The target was the ferrous iron transporter FeoA-like domain-containing protein from Fusibacter.

Target sequence: MALTNAVIGKHVVLNTINGSDKLKRKLRDMGLTDGVRFMPVLKTRNGPMVVEIRGTRLAISDQIAAMLDVTPASV

Starting nanobody (both chains numbered sequentially): QVQLVESGGGSVQAGGSLRLSCAASGSTLSNYLVGWFRQAPGKEREGVAALLVEDIIAYYADSVKGRFTVSLDNAKNTVYLQMNSLKPEDTALYYCAADPGAGLSSFRGRKLRYWGQGTQVTVSA

Predicted structure:
């Protein structure tokens, strides 16, 4: 499912990034690598989605969040 | 060639807020990573926040997450660091730095091409 449909406060696993090769490299540099476990922590209606990856935070647009294909992680 | 000028530093009591500015001249920042760094006396310079300007992707280090926000004013070619809930541990000389085409690895390595002179932030207990 797209990250935009994930439940805030629940961990997910990244399957793939559906974007340009340039954007994929940037996001992978930021810690969004295939199979990474991370958590959406905040979404405001007109603001960015904020995710937490290994203690750091990344704020991304809705457009970028829609490019991230994820599955719910087990507890 | 880009020149960076920080401003907005000063003294504030713990719990207070400050907004730092990083004004750029010589080029637009559209393809740049802009990073905020700080250095306290006797400590290594550390990266606290970064903005990939083209994609509007912001990164925050663990030590400042939830308290600091980076943003861009495109018309003024200026990146801001909003610092809220300031603590004495945030006392440092704050620098902005920028590099076209740089990624987070360059930010983490402190290997950015252009650096400002820094602005002092002092947080008293």
């Amino acid at each position: 499912m797209a990250l935009t449909n994930a439940v805030i406060g629940k961990h997910v696993v990244l399957n793939t990034i559906n974007g340009s090769d340039k954007l994929k490299r940037k996001l992978r540099d930021m810690g969004l690598t295939d199979g990474v476990r991370f958590m959406p922590v905040l979404k405001t209606r007109n603001g960015p989605m904020v995710v937490e990856i290994r203690g750091t935070r990344l704020a991304i647009s809705d457009q970028i969040a829609a490019m991230l294909d994820v599955t719910p992680a087990s507890v | 060639q880009v020149q960076l000028v920080e401003s907005g530093g000063g003294s504030v009591q713990a719990g207070g807020s400050l907004r730092l500015s990083c004004a750029a001249s010589g080029s637009t920042l559209s393809n740049y990573l802009v990073g905020w760094f700080r250095q306290a006396p006797g400590k290594e310079r550390e990266g606290v926040a970064a903005l990939l300007v083209e994609d509007i992707i912001a990164y925050y280090a663990d030590s400042v997450k939830g308290r600091f926000t980076v943003s861009l004013d495109n018309a003024k070619n200026t990146v801001y660091l909003q610092m809220n809930s300031l603590k004495p541990e945030d006392t440092a000389l704050y620098y902005c730095a920028a590099d076209p085409g740089a990624g987070l690895s360059s930010f983490r390595g402190r290997k950015l091409r252009y650096w400002g002179q820094g602005t002092q932030v002092t947080v008293s207990a």

All structures and binding outcomes were predicted by computation, and none was measured experimentally.

## Candidate 1

The first changes were E54→S/I56→V/G103→A. In the binder's CDR2, E54 formed salt bridges with target K22 and K26, and I56 grazed target A59, I60 and S61. G103, in CDR3, lay at the edge of target D29. Engagement with the target was predicted to be severely impaired relative to the starting design. No reliable complex emerged, possibly because serine could not pair its charge with the lysines as glutamate had.

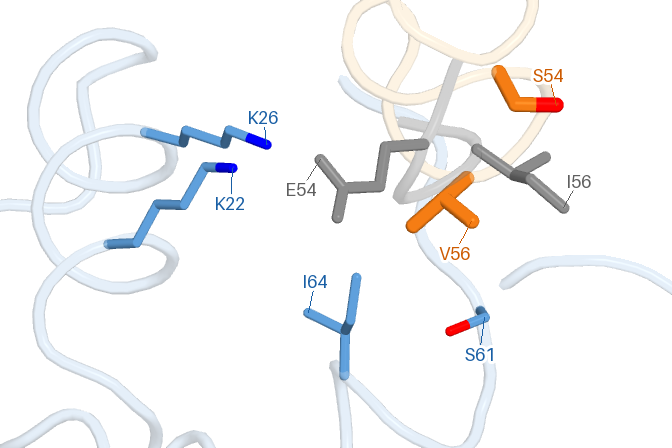
I56→V and E54→S, overlaid on the earlier pose near target K22, K26, S61 and I64, with old side chains gray, new ones orange and target residues blue. In every panel, a dashed line is a polar contact in that particular model; a bond that most other predictions lack is treated as absent in the text.

## Candidate 2

I57→L/Y59→F/L104→D altered three hydrophobic contacts. Binder I57 rested against target M30, L58, I60 and I64, binder Y59 against target T56 and L58, and binder L104 against target M30. With these changes, predicted affinity fell steeply, and the binder could not be placed with confidence. A charge beside the nonpolar methionine or a reshaped side chain at 57 could have been responsible.

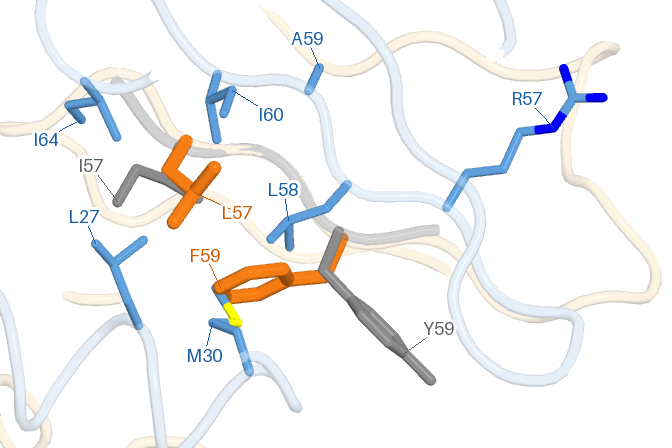
I57→L and Y59→F, overlaid on the earlier pose near target M30, L58, I60 and I64.

## Candidate 3

L52→M/I57→L/Y59→R changed the same two CDR2 positions along with binder L52, which leaned on target K26 and M30. Much weaker binding was computed, without a dependable pose. The change shared with candidate 2, I57→L, came under suspicion, although arginine may also have been a poor substitute for a ring lying against target L58.

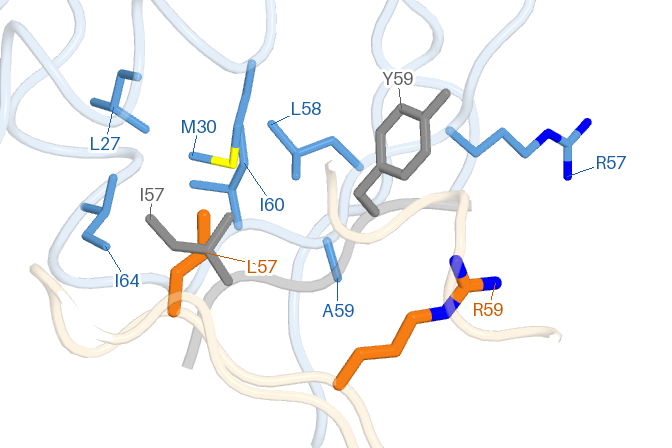
I57→L and Y59→R with target M30, R57, L58 and I60.

## Candidate 4

D55→E lengthened a CDR2 side chain that formed a salt bridge with target K26. The model rated it as probably looser than the starting design. E55 kept the bridge and lay along the lysine, but binder E54 lost its own bridge to target K26, and binder I57 lost contact with target M30. The longer acid may have unsettled its neighbours.

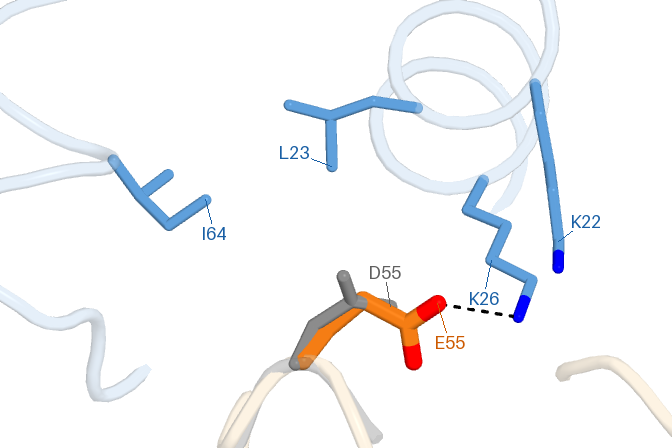
D55→E with target K22, L23, K26 and I64.

## Candidate 5

D55→F replaced the same salt-bridging aspartate with an aromatic residue. The predicted consequence for complex formation was a gain, and this became the best design so far. F55 nestled against target K22, L23 and K26, and binder G101 gained a backbone hydrogen bond to target K26. Lysine has a long hydrocarbon stem, so these helical residues probably offered the ring a nonpolar surface. Burying it apparently outweighed losing the bridges from both binder D55 and E54 to target K26.

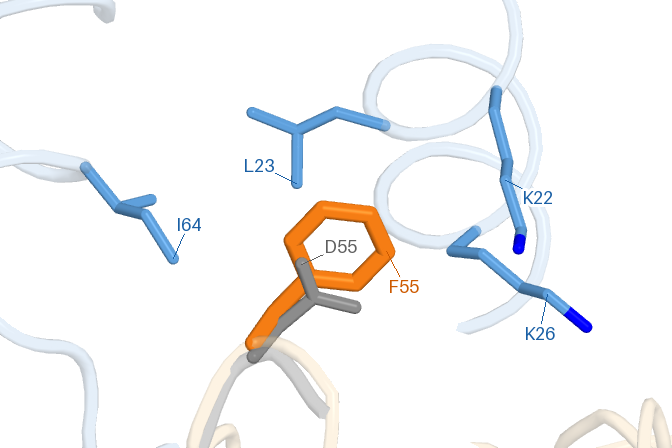
D55→F with target K22, L23, K26 and I64.

## Candidate 6

The next changes were A58→G/Y59→F/G103→D. Binder A58 made a backbone hydrogen bond with target A59, binder Y59 contacted target T56 and L58, and binder G103 skimmed target K26 and D29. The variant showed a predicted affinity loss against the best design so far. G58 and F59 kept their contacts, but D103 sat near the similarly charged target D29, and binder L104 lost its backbone hydrogen bond to that residue. A local disturbance of CDR3 was a plausible cause.

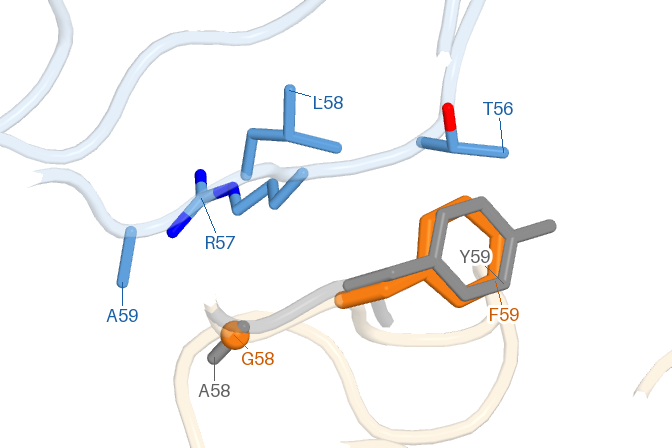
Y59→F and A58→G with target T56, R57, L58 and A59.

## Candidate 7

E54→D/F55→P/A102→S affected the binder's salt bridge to target K22, its ring against target K22, L23 and K26, and a backbone hydrogen bond from CDR3 to target K26, respectively. Engagement was expected to be greatly impaired, and no trustworthy pose was found. Proline removed the ring and would constrain the loop, while the shorter acid may have fallen short of its lysine.

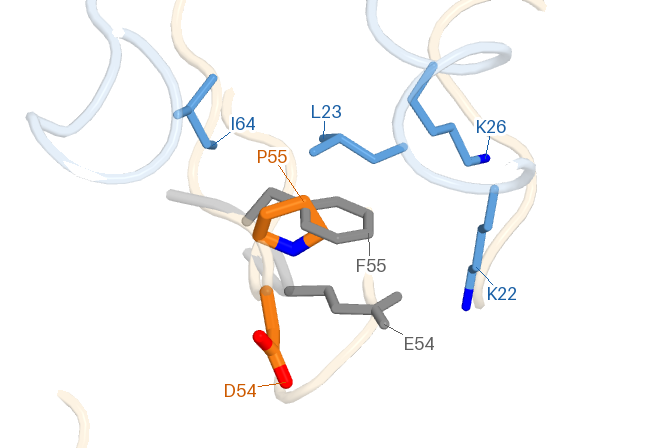
F55→P and E54→D, overlaid on the earlier pose near target K22, L23 and K26.

## Candidate 8

E54→R reversed the charge of the binder residue paired with target K22. With this change alone, predicted affinity dropped sharply and the binding position became uncertain. Arginine would replace attraction to the lysine with repulsion, which suggested that an acid was important here.

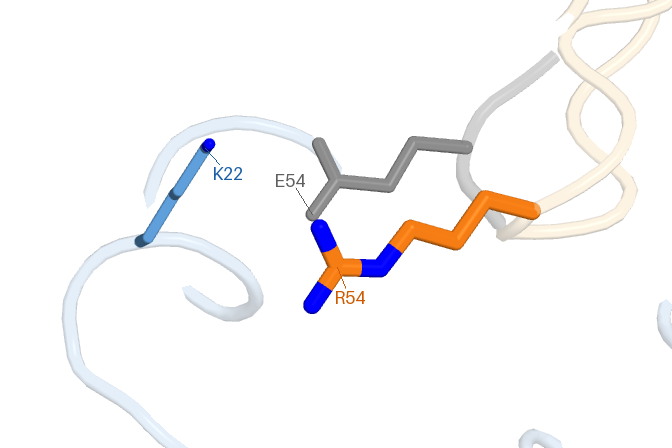
E54→R with target K22.

## Candidate 9

A58→G removed the methyl group of the binder residue bonded to the backbone of target A59. Computed binding was essentially unaltered, and the change was not kept. The hydrogen bond persisted, as expected for a contact that needs only main-chain atoms.

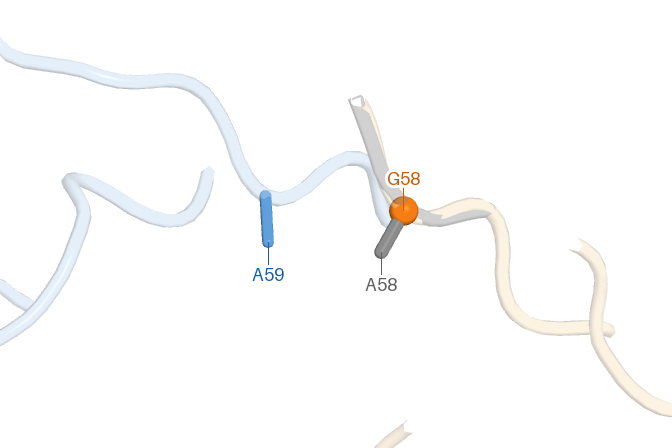
A58→G with target A59.

## Candidate 10

In L52→N/Y59→F/L104→V, binder L52 had contacted target K26 and M30, and binder Y59 target T56 and L58. Binder L104 had touched target M30 and made a backbone hydrogen bond to target D29. The model rated this candidate as probably far looser than the best design so far and gave no credible complex. A polar residue at 52 and a shorter one at 104 may both have covered target M30 poorly.

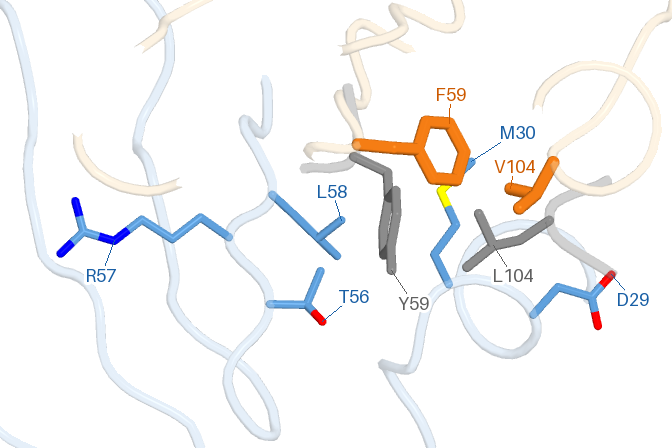
Y59→F and L104→V with target D29, M30, T56 and L58.

## Candidate 11

L52→F/E54→R/A58→F enlarged three CDR2 residues that had met target K26 and M30, target K22, and the backbone of target A59, respectively. The predicted effect on complex formation was a large loss, with the pose unresolved. E54→R had done as much alone, so little could be learned about either phenylalanine.

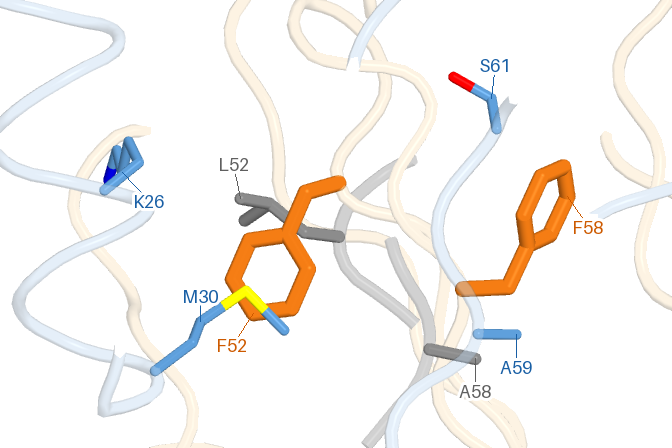
A58→F and L52→F with target K26, M30, A59 and S61.

## Candidate 12

A58→M put a long side chain on the binder residue hydrogen-bonded to target A59. The variant showed a large predicted affinity loss and could not be reliably positioned. Since glycine and alanine were both tolerated, bulk probably kept the two backbones from approaching closely.

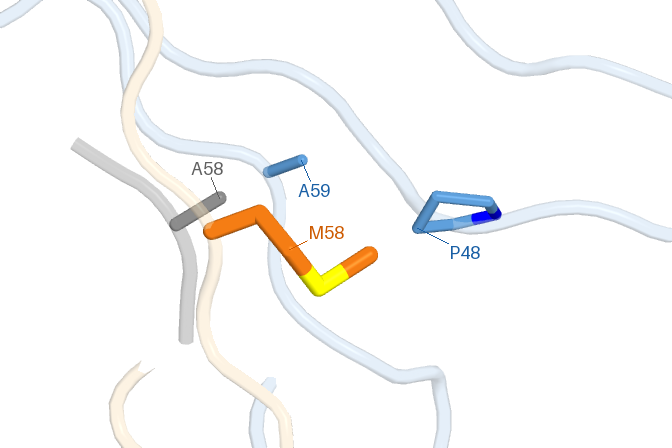
A58→M with target P48 and A59.

## Candidate 13

A58→G/Y59→F/L104→M changed the binder residues facing target A59, target T56 and L58, and target D29 and M30, respectively. Engagement was predicted to be enhanced, making this the best design so far. G58 and F59 preserved their contacts. M104 retained the backbone bond to target D29 and now rested on both D29 and M30, although binder G101 lost its bond to target K26. The flexible methionine may have fitted this surface more fully, but it was never tested alone.

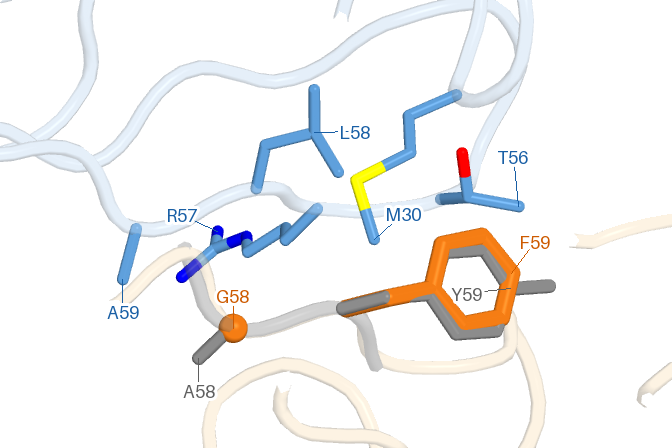
Y59→F and A58→G with target M30, T56, L58 and A59.

## Candidate 14

I57→V/F59→I/G101→V followed. Binder I57 contacted target L27, M30, I60 and I64, binder F59 lay on target T56 and L58, and binder G101 brushed target K26. With these changes, predicted affinity fell markedly.

V57 reached only target M30 and I60, I59 traded target T56 for M30, and V101 remained peripheral. In the framework, binder K65 lost its hydrogen bond to target G55, and like charges drew together: binder D62 with target E52, and binder K65 with target R57. The smaller CDR2 side chains may have underfilled the hydrophobic patch and let the binder shift.

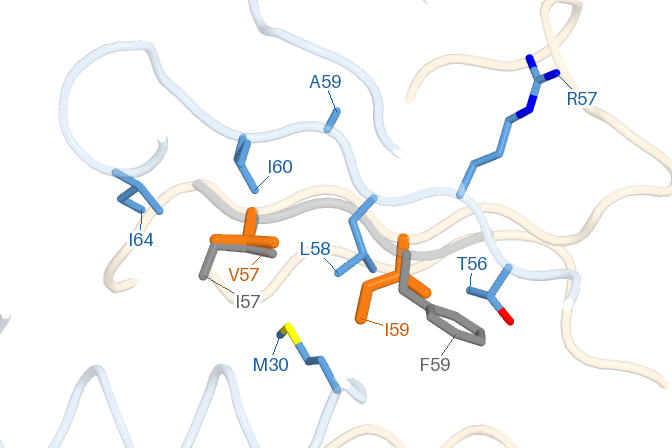
I57→V and F59→I with target M30, T56, L58, I60 and I64.

## Candidate 15

In L52→V/A102→G/G103→D, binder L52 had rested on target K26, binder A102 had bonded to that lysine through the backbone, and binder G103 had grazed target D29. Tighter binding was computed, and this became the best design so far.

V52 contacted both target K26 and M30, G102 kept the hydrogen bond, and binder F59 also reached target M30. Smaller residues may have allowed a closer fit around the methionine. D103 again lay near the negative target D29, so that pairing could be tolerated and was not a sufficient explanation for candidate 6.

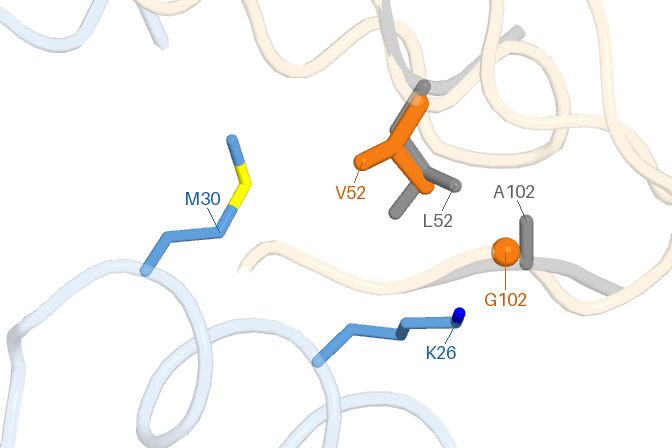
L52→V and A102→G with target K26 and M30.

## Candidate 16

I56→S made a polar residue of a CDR2 isoleucine that only skirted target A59. The model rated it as probably indistinguishable from the best design so far, and it was not kept. S56 was equally marginal, suggesting that this side chain contributed little.

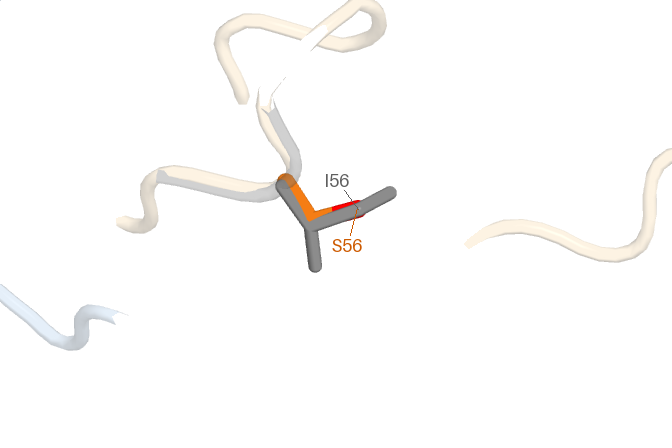
I56→S, with no target residue near enough to be drawn.

## Candidate 17

In V52→I/F55→G/G101→L, binder V52 had contacted target K26 and M30, binder F55 had covered target K22, L23 and K26, and binder G101 had just reached target K26. The predicted consequence was a large loss in complex formation, with no convincing pose. Removing the ring was a likely cause, although the two enlarged residues could also have crowded the helix.

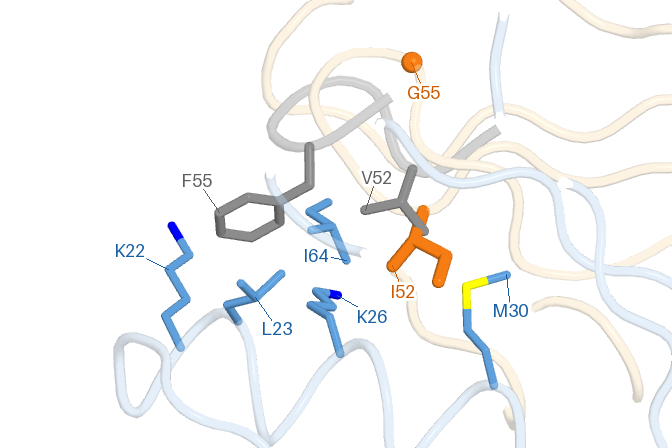
F55→G and V52→I, overlaid on the earlier pose near target K22, L23, K26 and M30.

## Candidate 18

N31→W/G102→Y/D103→L involved CDR1 and CDR3. Binder N31 hydrogen-bonded to target K22, binder G102 made a backbone bond to target K26, and binder D103 lay near target D29. The variant showed a large predicted affinity loss, and its placement was unreliable. Two bulky rings may have obstructed the close polar contacts with the lysines.

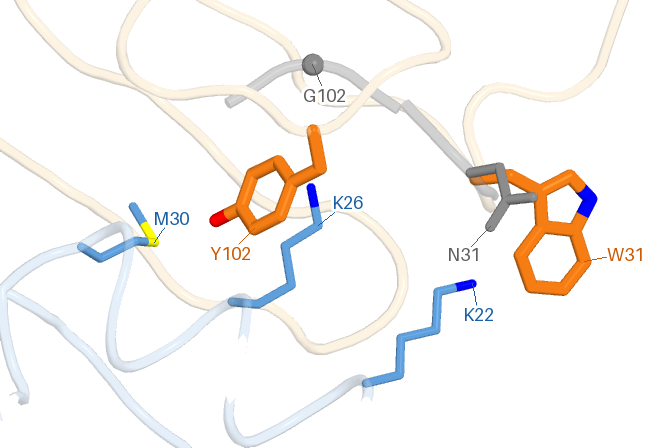
G102→Y and N31→W, overlaid on the earlier pose near target K22, K26 and M30.

## Candidate 19

F55→I/I57→T/D103→S changed the binder's ring on target K22, L23 and K26, its isoleucine among target L27, M30, I60 and I64, and its acid beside target D29. Engagement was predicted to be strongly impaired.

I55 contacted target L23, K26 and L27, but T57 touched only target M30. Binder V52 and G102 lost their contacts with target K26, and binder F59 lost target M30. S103 removed the like-charge pairing and binder E54 regained its bridge to target K26, yet these gains apparently could not offset the thinner hydrophobic contact.

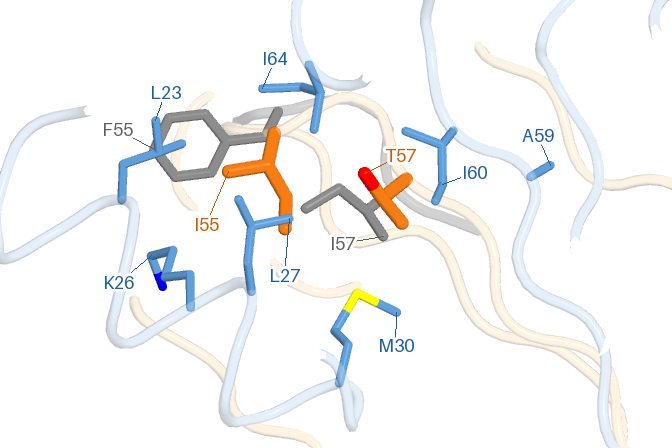
F55→I and I57→T with target L23, K26, L27, M30, I60 and I64.

## The final design

Candidate 15 was the best overall, carrying L52→V/D55→F/A58→G/Y59→F/A102→G/G103→D/L104→M. It was predicted to bind far better than the starting design, with a confidently modelled interface.

Final sequence: QVQLVESGGGSVQAGGSLRLSCAASGSTLSNYLVGWFRQAPGKEREGVAALVVEFIIGFYADSVKGRFTVSLDNAKNTVYLQMNSLKPEDTALYYCAADPGGDMSSFRGRKLRYWGQGTQVTVSA

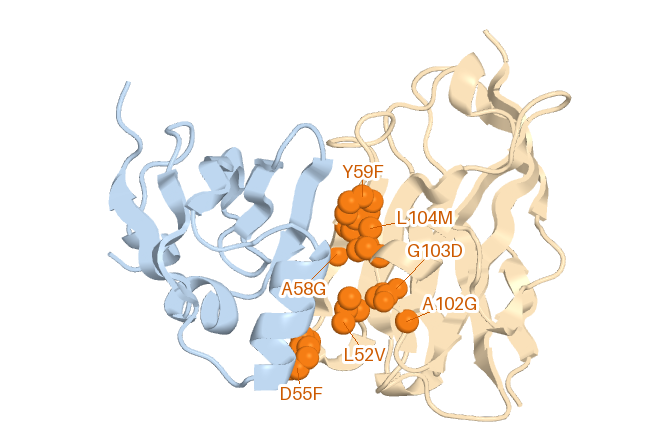
The whole final complex, with the target pale blue, the binder pale orange and side chains that differ from the start as orange spheres.

## What the predictions favored

CDR2 carried most of the interface. The predictions favored phenylalanine at binder position 55, against target K22, L23 and K26, and glutamate at 54, paired with target K22. Isoleucine at 57 spanned target L27, M30, I60 and I64, and every candidate replacing it fared much worse, though always with other changes. Binder V52, F59 and M104 completed a nonpolar cover over target M30, while position 56 accepted either isoleucine or serine.

Along the target's strand, the predictions favored glycine or alanine at binder 58, with backbone bonds from binder 58 and Y60 to target A59 and R57. Framework K65 added a salt bridge to target E52 and a hydrogen bond to target G55. On the helical side, binder N31, G102 and M104 hydrogen-bonded to target K22, K26 and D29, respectively.

The clearest features to avoid were a positive charge at binder 54, bulk at 58 and a longer acid at 55. Combined changes also argued, less directly, against polar residues around target M30, a smaller side chain at binder 57, and large rings at binder 31 and 102.